# Designing a minibinder against a Ger(x)C spore germination protein

The target is a Ger(x)C family spore germination C-terminal domain-containing protein from Bacillaceae.

Target sequence: MIRWGKLLISHHLKFQQKIGKKNPKKAPLLRNDGAFFVRNNRLEGWLSETDLNGLRWMDEKNVRSPVWIIENDSAVVSVVIEKPKITISPIMSSKPILFNIRVEVQAGINEKIKEISDKELITKTEDIIKLEILKSFEKGIEINADIYKLGESLYRQNPRKWKEEVKTDSFYLNEHSIKNLKVKVNLVNSGKLKYQDGS

Starting binder: MMNKEDLDELLNFLEATFHYFRKNGIEIQLFAKVFSPDPKGFGDPDSLLAITVSSEDDKARKIFQKDLKKYLEDFQKRKR

The two are predicted to dock like this:
């Protein structure tokens, strides 16, 4: 990550917003409209917030993200996911290089509408997170965007291998680049929360 | 390939775009992040710039997309 470019852009935009706050009390709520991706001074594409849902699980700075478990078109339980811990492990022997990814999160039950066992809750939450990560990755691949920075991870872990791949034009990503994705959900405060009335 | 001077020009475009939207009563927030495998090089051909737009509705985003695409096309025509 280029430190200068990231810091400058982030600082400029936040500063401009604060300057506009001389009368800020009626500032509207802004929605994240996704992101535009630019490479080699070309617009590669736009991915919506929905397309990028998986990014929240790949960001260790993620504070709180709700997930709803739905069965038969009905809400069952809401969990709040916190503090993803991500490990990206390049497989240096593969051609092209593949990646194993492990994501570990903490989950708390926010609202329980119907009964669900802890084991089933954990499994369904892991499946949802895993699906979102994979779907967002595929959307990135469609526009040649490495949204999870797998190339940067390879560079930081093995710069000689990265330089070798770049020199021989051998580094690329496709829909198969994530070989194994493991998601582990650690449920906290289970069984202490409100229950669905009767029935 | 984007060097420091090209990045500075892009940042000026984003800042001018922000002020233009504000002048016309459109609230937005722009945030840009560089994904670069080589920490020395914004000019790395695998470098990716992500520009996040936050707005009240998708109308501002669509206008921004048009302006960004135009800027980038014009930028390509100016490069030697």
């Amino acid at each position: 990550m280029i430190r200068w470019g990231k810091l400058l852009i982030s600082h400029h935009l936040k500063f401009q917003q604060k300057i506009g706050k001389k009368n800020p009390k009626k500032a509207p709520l802004l929605r994240n409209d996704g992101a535009f991706f630019v490479r080699n001074n070309r617009l590669e594409g736009w991915l919506s917030e929905t397309d990028l849902n998986g990014l929240r699980w790949m960001d260790e700075k993620n504070v709180r993200s709700p997930v709803w478990i739905i069965e038969n078109d009905s809400a069952v339980v809401s969990v709040v996911i916190e503090k993803p811990k991500i490990t990206i492990s390049p497989i240096m022997s593969s051609k092209p290089i593949l990646f194993n990814i492990r994501v570990e999160v903490q989950a708390g039950i926010n609202e329980k509408i119907k009964e669900i066992s802890d084991k089933e809750l954990i499994t369904k939450t892991e499946d949802i997170i895993k699906l979102e990560i994979l779907k967002s990755f595929e959307k990135g691949i469609e526009i040649n965007a490495d949204i999870y920075k797998l190339g940067e991870s390879l560079y930081r872990q093995n710069p000689r291998k990265w330089k070798e791949e770049v020199k021989t034009d051998s580094f690329y990503l496709n829909e198969h680049s994530i070989k194994n994705l493991k998601v582990k959900v650690n449920l906290v405060n289970s069984g202490k929360l409100k229950y669905q009335d009767g029935s | 390939m984007m060097n420091k001077e090209d990045l500075d020009e892009l940042l000026n475009f984003l800042e001018a775009t922000f002020h233009y939207f504000r002048k016309n009563g459109i609230e937005i927030q722009l945030f840009a992040k560089v994904f670069s495998p080589d920490p020395k090089g914004f000019g790395d051909p695998d470098s990716l710039l992500a520009i996040t737009v936050s707005s009240e509705d998708d109308k501002a985003r669509k206008i921004f997309q048009k302006d960004l695409k135009k800027y980038l096309e014009d930028f390509q025509k100016r490069k030697r």

Every structure and outcome described here is a model's prediction rather than an experimental measurement.

## The second strand and second helix

With R61S, predicted binding is essentially unaffected. From the binder's second helix, the arginine lies against target D33, F36 and W46, while serine reaches only W46. Those extra contacts seem to contribute little here, and we keep the starting design as the current lead.

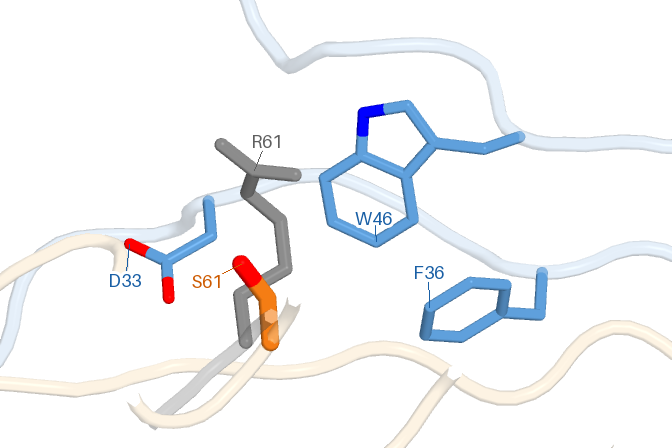
R61S beside target D33, F36 and W46, with the old side chain gray, the new one orange and the target's residues blue. Only one of the repeated predictions is pictured each time, with dashes for its possible hydrogen bonds; the text counts only contacts that most of the models share.

The binder bearing L49F is predicted to engage the target less tightly than the current lead does. This second-strand position keeps its backbone hydrogen bond to target V38, and the ring adds contacts with target L8 and V38. Further along, binder R61 leaves target D33. The larger ring may disturb how the strand sits, but the contacts give no clear explanation.

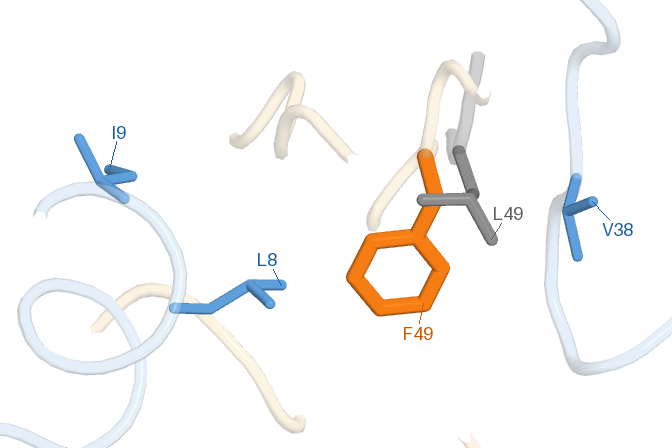
L49F with target L8, I9 and V38.

In the modelled complex, the S54K variant binds more favorably than the current lead. The serine, also on the second strand, only grazes target residues 30 to 33, whereas lysine lies against target R31. Both are positively charged, so I would attribute the gain to contact along the lysine's hydrocarbon stem. We carry S54K forward.

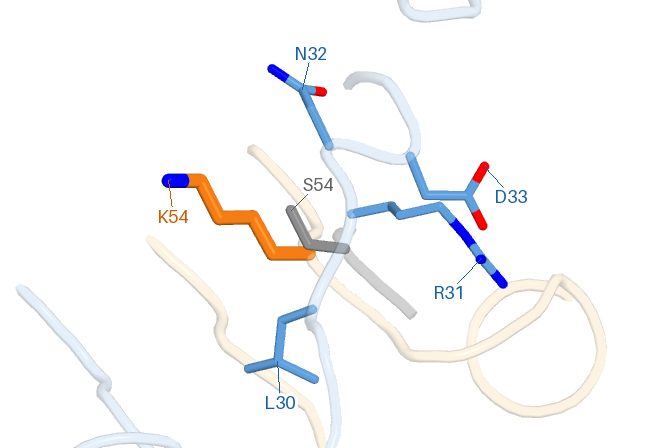
S54K with target L30, R31, N32 and D33.

## The two strands and the loop between them

When introduced into this binder, P37D has no real effect on predicted binding. The loop proline rests against target W162. Aspartate gives that up and, in a shifted pose, forms a salt bridge with target R156 while approaching the like-charged E152. These effects plausibly cancel, so P37 stays.

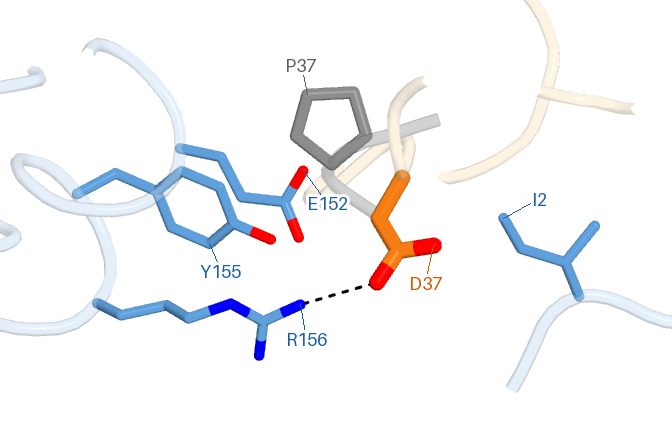
P37D near target E152, Y155 and R156, with the old binder laid onto the new pose.

The T52A variant is expected to engage the target about as strongly as the current lead. The pose moves, but neither threonine nor alanine at this strand position does more than brush target G34 and A35, so there is probably little to lose. The lead is unchanged.

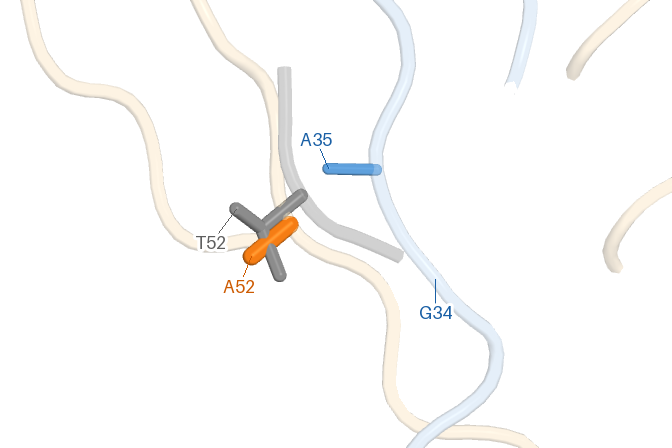
T52A with target G34 and A35.

If we apply P37D/L48Q/F64V, predicted binding falls sharply. D37 again sits near target E152, now without the salt bridge. On the second strand, Q48 loses the leucine's contact with target F37 and hydrogen-bonds to the backbone of target D146. On the second helix, V64 still touches target F36, though with a smaller side chain. P37D alone is neutral, which points to the other mutations or the combination, perhaps through poorer cover of those aromatic rings.

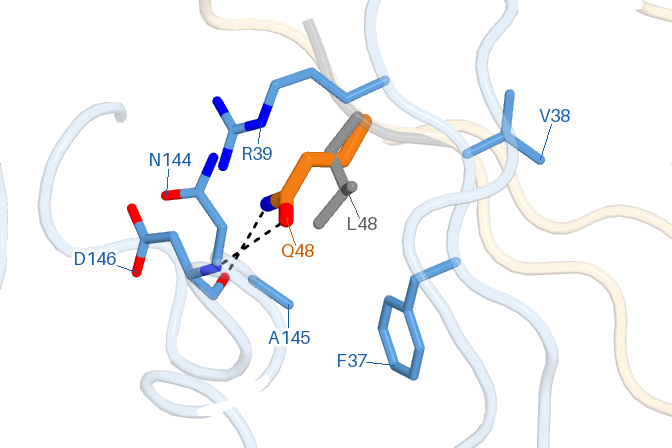
L48Q with target F37, R39, A145 and D146.

As for F35L, predicted binding hardly changes. Leucine lies against target K149 just as phenylalanine does, suggesting that this first-strand position has no need of a ring. We keep the current lead.

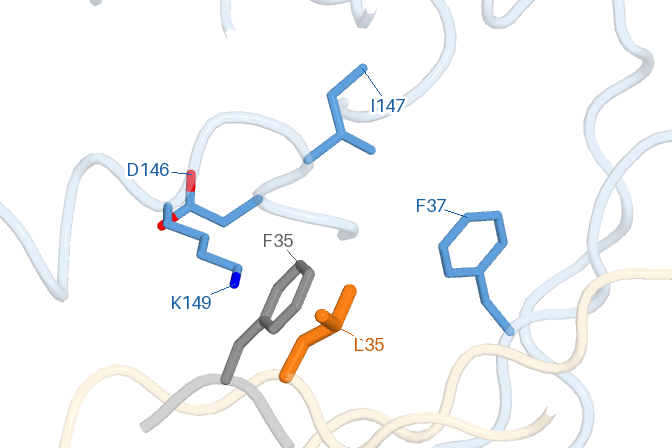
F35L with target F37, D146, I147 and K149.

## The helices and the ends of the strands

The binder bearing M1A/E27N/E56M is predicted to hold the target less tightly than the current lead. A1 loses the methionine's side-chain contacts with target V38 and N40 but makes a backbone hydrogen bond to N40. In the loops, N27 moves from target P28 to I19 and L30, while M56 keeps target P28 and adds L29. The pose shifts, and binder R61 loses the salt bridge it makes with target D33 in the current lead. No single mutation can be blamed.

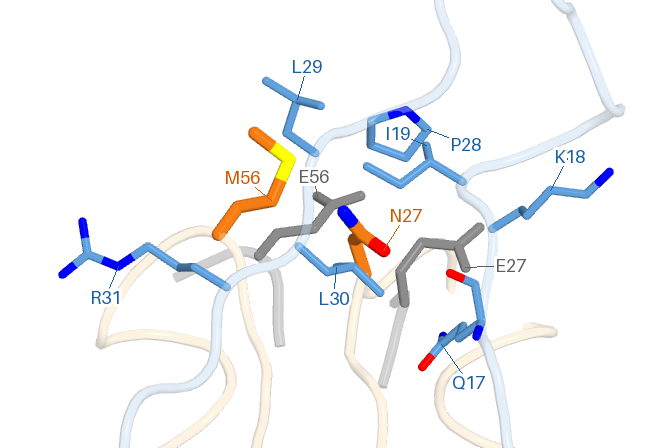
E27N and E56M with target I19, P28, L29 and L30.

In the modelled complex, Q65K binds less favorably than the current lead. Lysine keeps this helix position's contact with target F36 and adds L43, but binder R61 again parts from target D33. A second positive charge one turn from R61 may unsettle this patch.

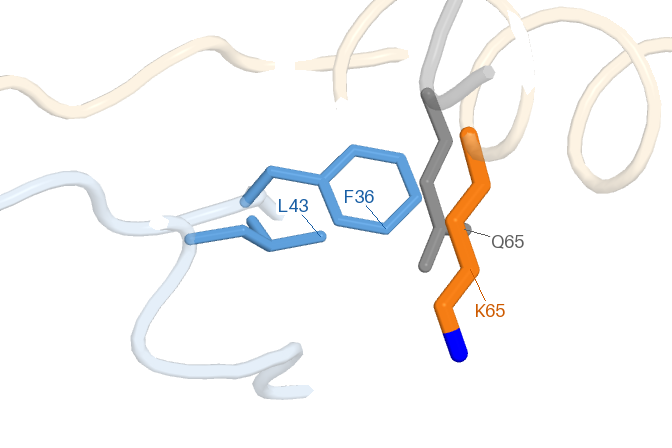
Q65K with target F36 and L43.

Introducing L7R/L30F/V53P severely impairs predicted binding, and the complex can no longer be placed reliably. Binder L7 and L30 have no consistent target contacts, whereas V53 hydrogen-bonds through its backbone to target D33 and G34 and rests against F36. Proline has no amide hydrogen to donate and fits strands poorly, making V53P the natural suspect, although it is not tested alone.

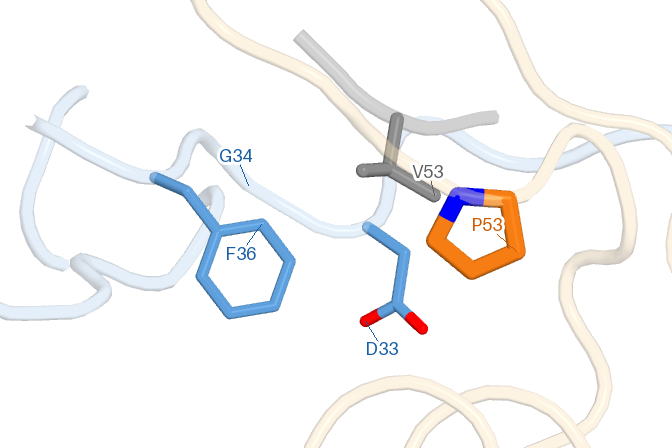
V53P near target D33, G34 and F36, with the variant laid onto the earlier design's pose.

The I51L/S55K/E56I variant is expected to engage the target far less strongly than the current lead. L51 preserves the backbone pairing with target F36. K55 loses the serine's pairing with target R31 and bonds to D33 through its backbone, while I56 leaves target P28 to pair with N32. The pose shifts and binder R61 loses its salt bridge. The rearranged end of the strand seems a likely cause.

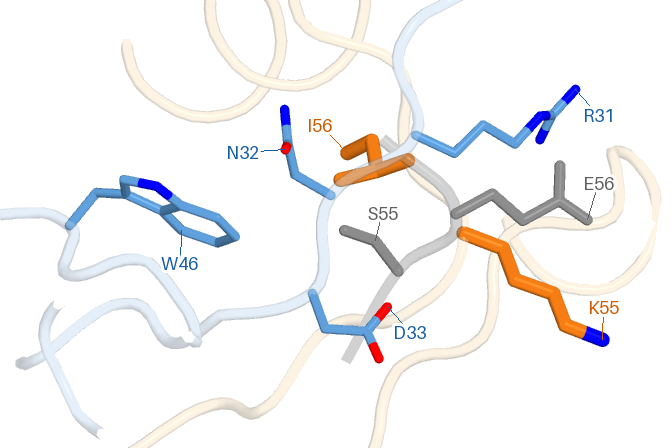
S55K and E56I near target R31, N32 and D33, with the old binder laid onto the new pose.

## The charged patches around the strands

If we apply K33E/V34I/D46N, predicted binding goes up. On the first strand, binder K33 sits close to target K149, and glutamate turns that like-charge pairing into a salt bridge. I34 gains a contact with target I9, and N46, in the loop, keeps its backbone hydrogen bond to target R39. The charge reversal is the most appealing explanation, but the pose also shifts and no mutation is isolated. All three enter the current lead.

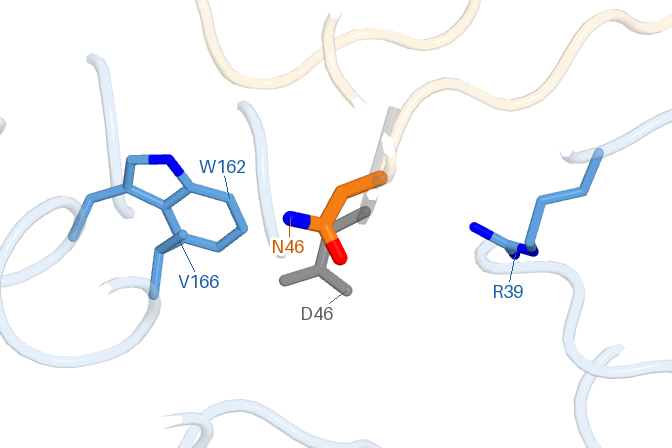
D46N with target R39, W162 and V166.

With Q65K on this new background, predicted binding suffers badly. The lysine now forms its own salt bridge with target D33 and touches F36 and W46, but the pose shifts and binder V53 loses its backbone bond to D33. In both Q65K designs an existing interaction with target D33 disappears, suggesting that lysine disrupts more than it adds.

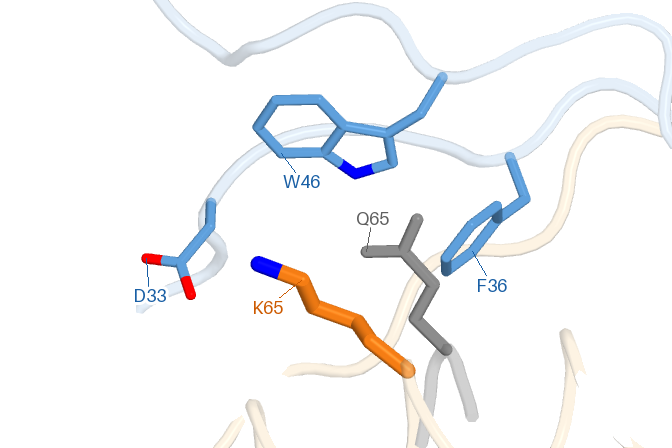
Q65K with target D33, F36 and W46.

The binder bearing L11D/P39T/L48E is predicted to engage the target about as tightly as the current lead. D11, on the first helix, gains a hydrogen bond to target H11, and loop residue T39 moves from target Y155 to W4. E48 leaves target F37 and A145, forming a salt bridge with R39 but approaching the like-charged D146. Gains and losses appear to balance in a shifted pose, and we keep none of these mutations.

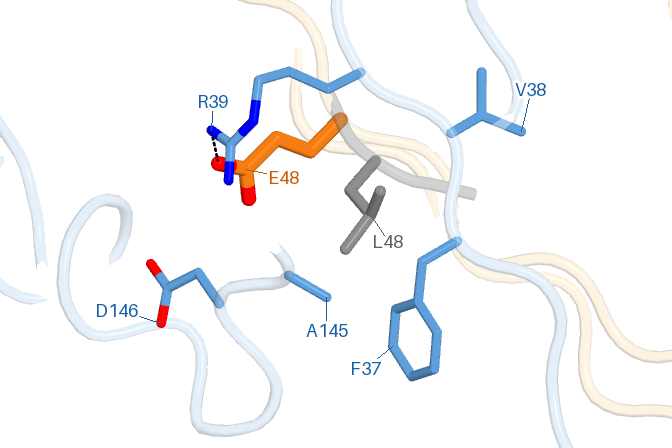
L48E with target F37, R39, A145 and D146.

In the modelled complex, L11H/E27K/P37K binds far less favorably than the current lead. Binder H11 picks up target I9, but K27 loses target P28, and K37 only skims target E152 where proline nestles against G151, E152 and W162. The pose shifts, and binder E56 also leaves target P28. Weaker contact through these loops could explain the drop, though the mutations cannot be separated.

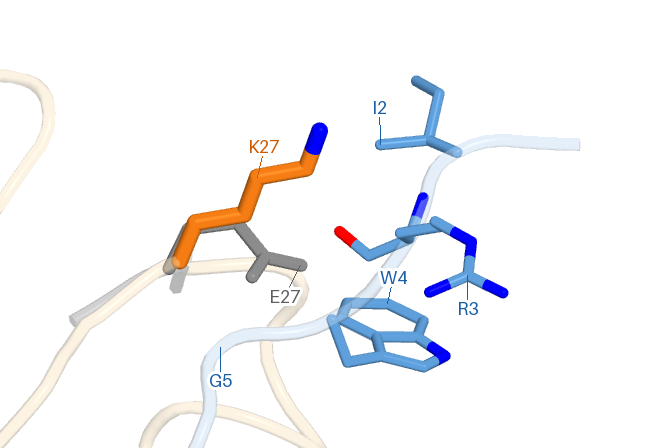
E27K with target I2, R3, W4 and G5, with the old binder laid onto the new pose.

When introduced into this binder, F35N improves predicted binding. Asparagine keeps the contact with target K149 and adds a hydrogen bond to target E152, although binder L48 loses touch with target R39. Since leucine here was neutral on an earlier lead, the benefit probably comes from the polar amide rather than from simply removing the ring. We keep F35N.

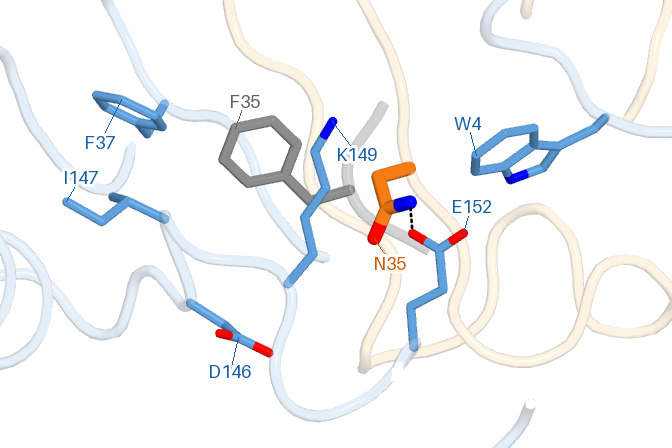
F35N with target F37, K149 and E152.

## What the target wants

The best design overall carries K33E/V34I/F35N/D46N/S54K. It is predicted to bind far better than the starting binder, with a confidently modelled interface.

Final binder: MMNKEDLDELLNFLEATFHYFRKNGIEIQLFAEINSPDPKGFGDPNSLLAITVKSEDDKARKIFQKDLKKYLEDFQKRKR

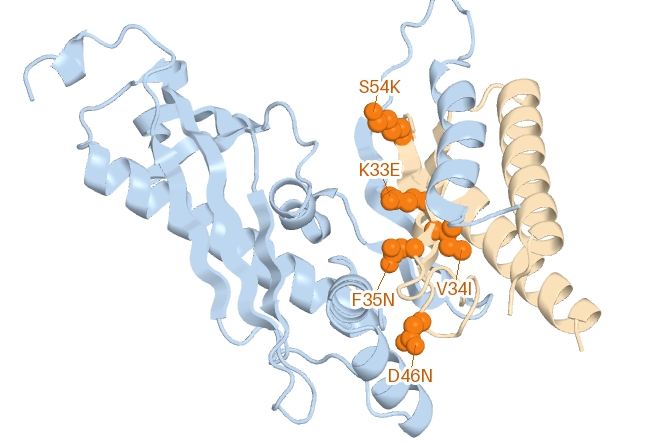
The whole final complex, with the target pale blue, the binder pale orange and the side chains that differ from the start as orange spheres.

The predictions favor a binder that pairs a strand with the target's own. Binder L49, I51, V53 and S55 make backbone hydrogen bonds along target residues 31 to 38, and lysine improves on serine at binder position 54, beside target R31. The second helix covers this region, with binder F64, Q65 and L68 on target F36, and L72 on target V38 and L43. This surface appears to suit mostly hydrophobic side chains, with uncharged glutamine preferred to lysine at 65. Binder R61 bridges to target D33 in the final model, although it was dispensable at the start.

Around target K149 and E152, the predictions favor polar partners: asparagine at binder position 35 and, less certainly, glutamate at 33. Binder P37 and P39 rest against target W162 and Y155 respectively, though each can be replaced without predicted loss in some designs.

The predictions argue against phenylalanine at binder position 49 and lysine at 65. On the weaker evidence of combined mutations, they also discourage proline in the pairing strand and changes that loosen its hold on target R31. Added contacts alone are a poor guide, since several designs gain them and are still predicted to bind worse.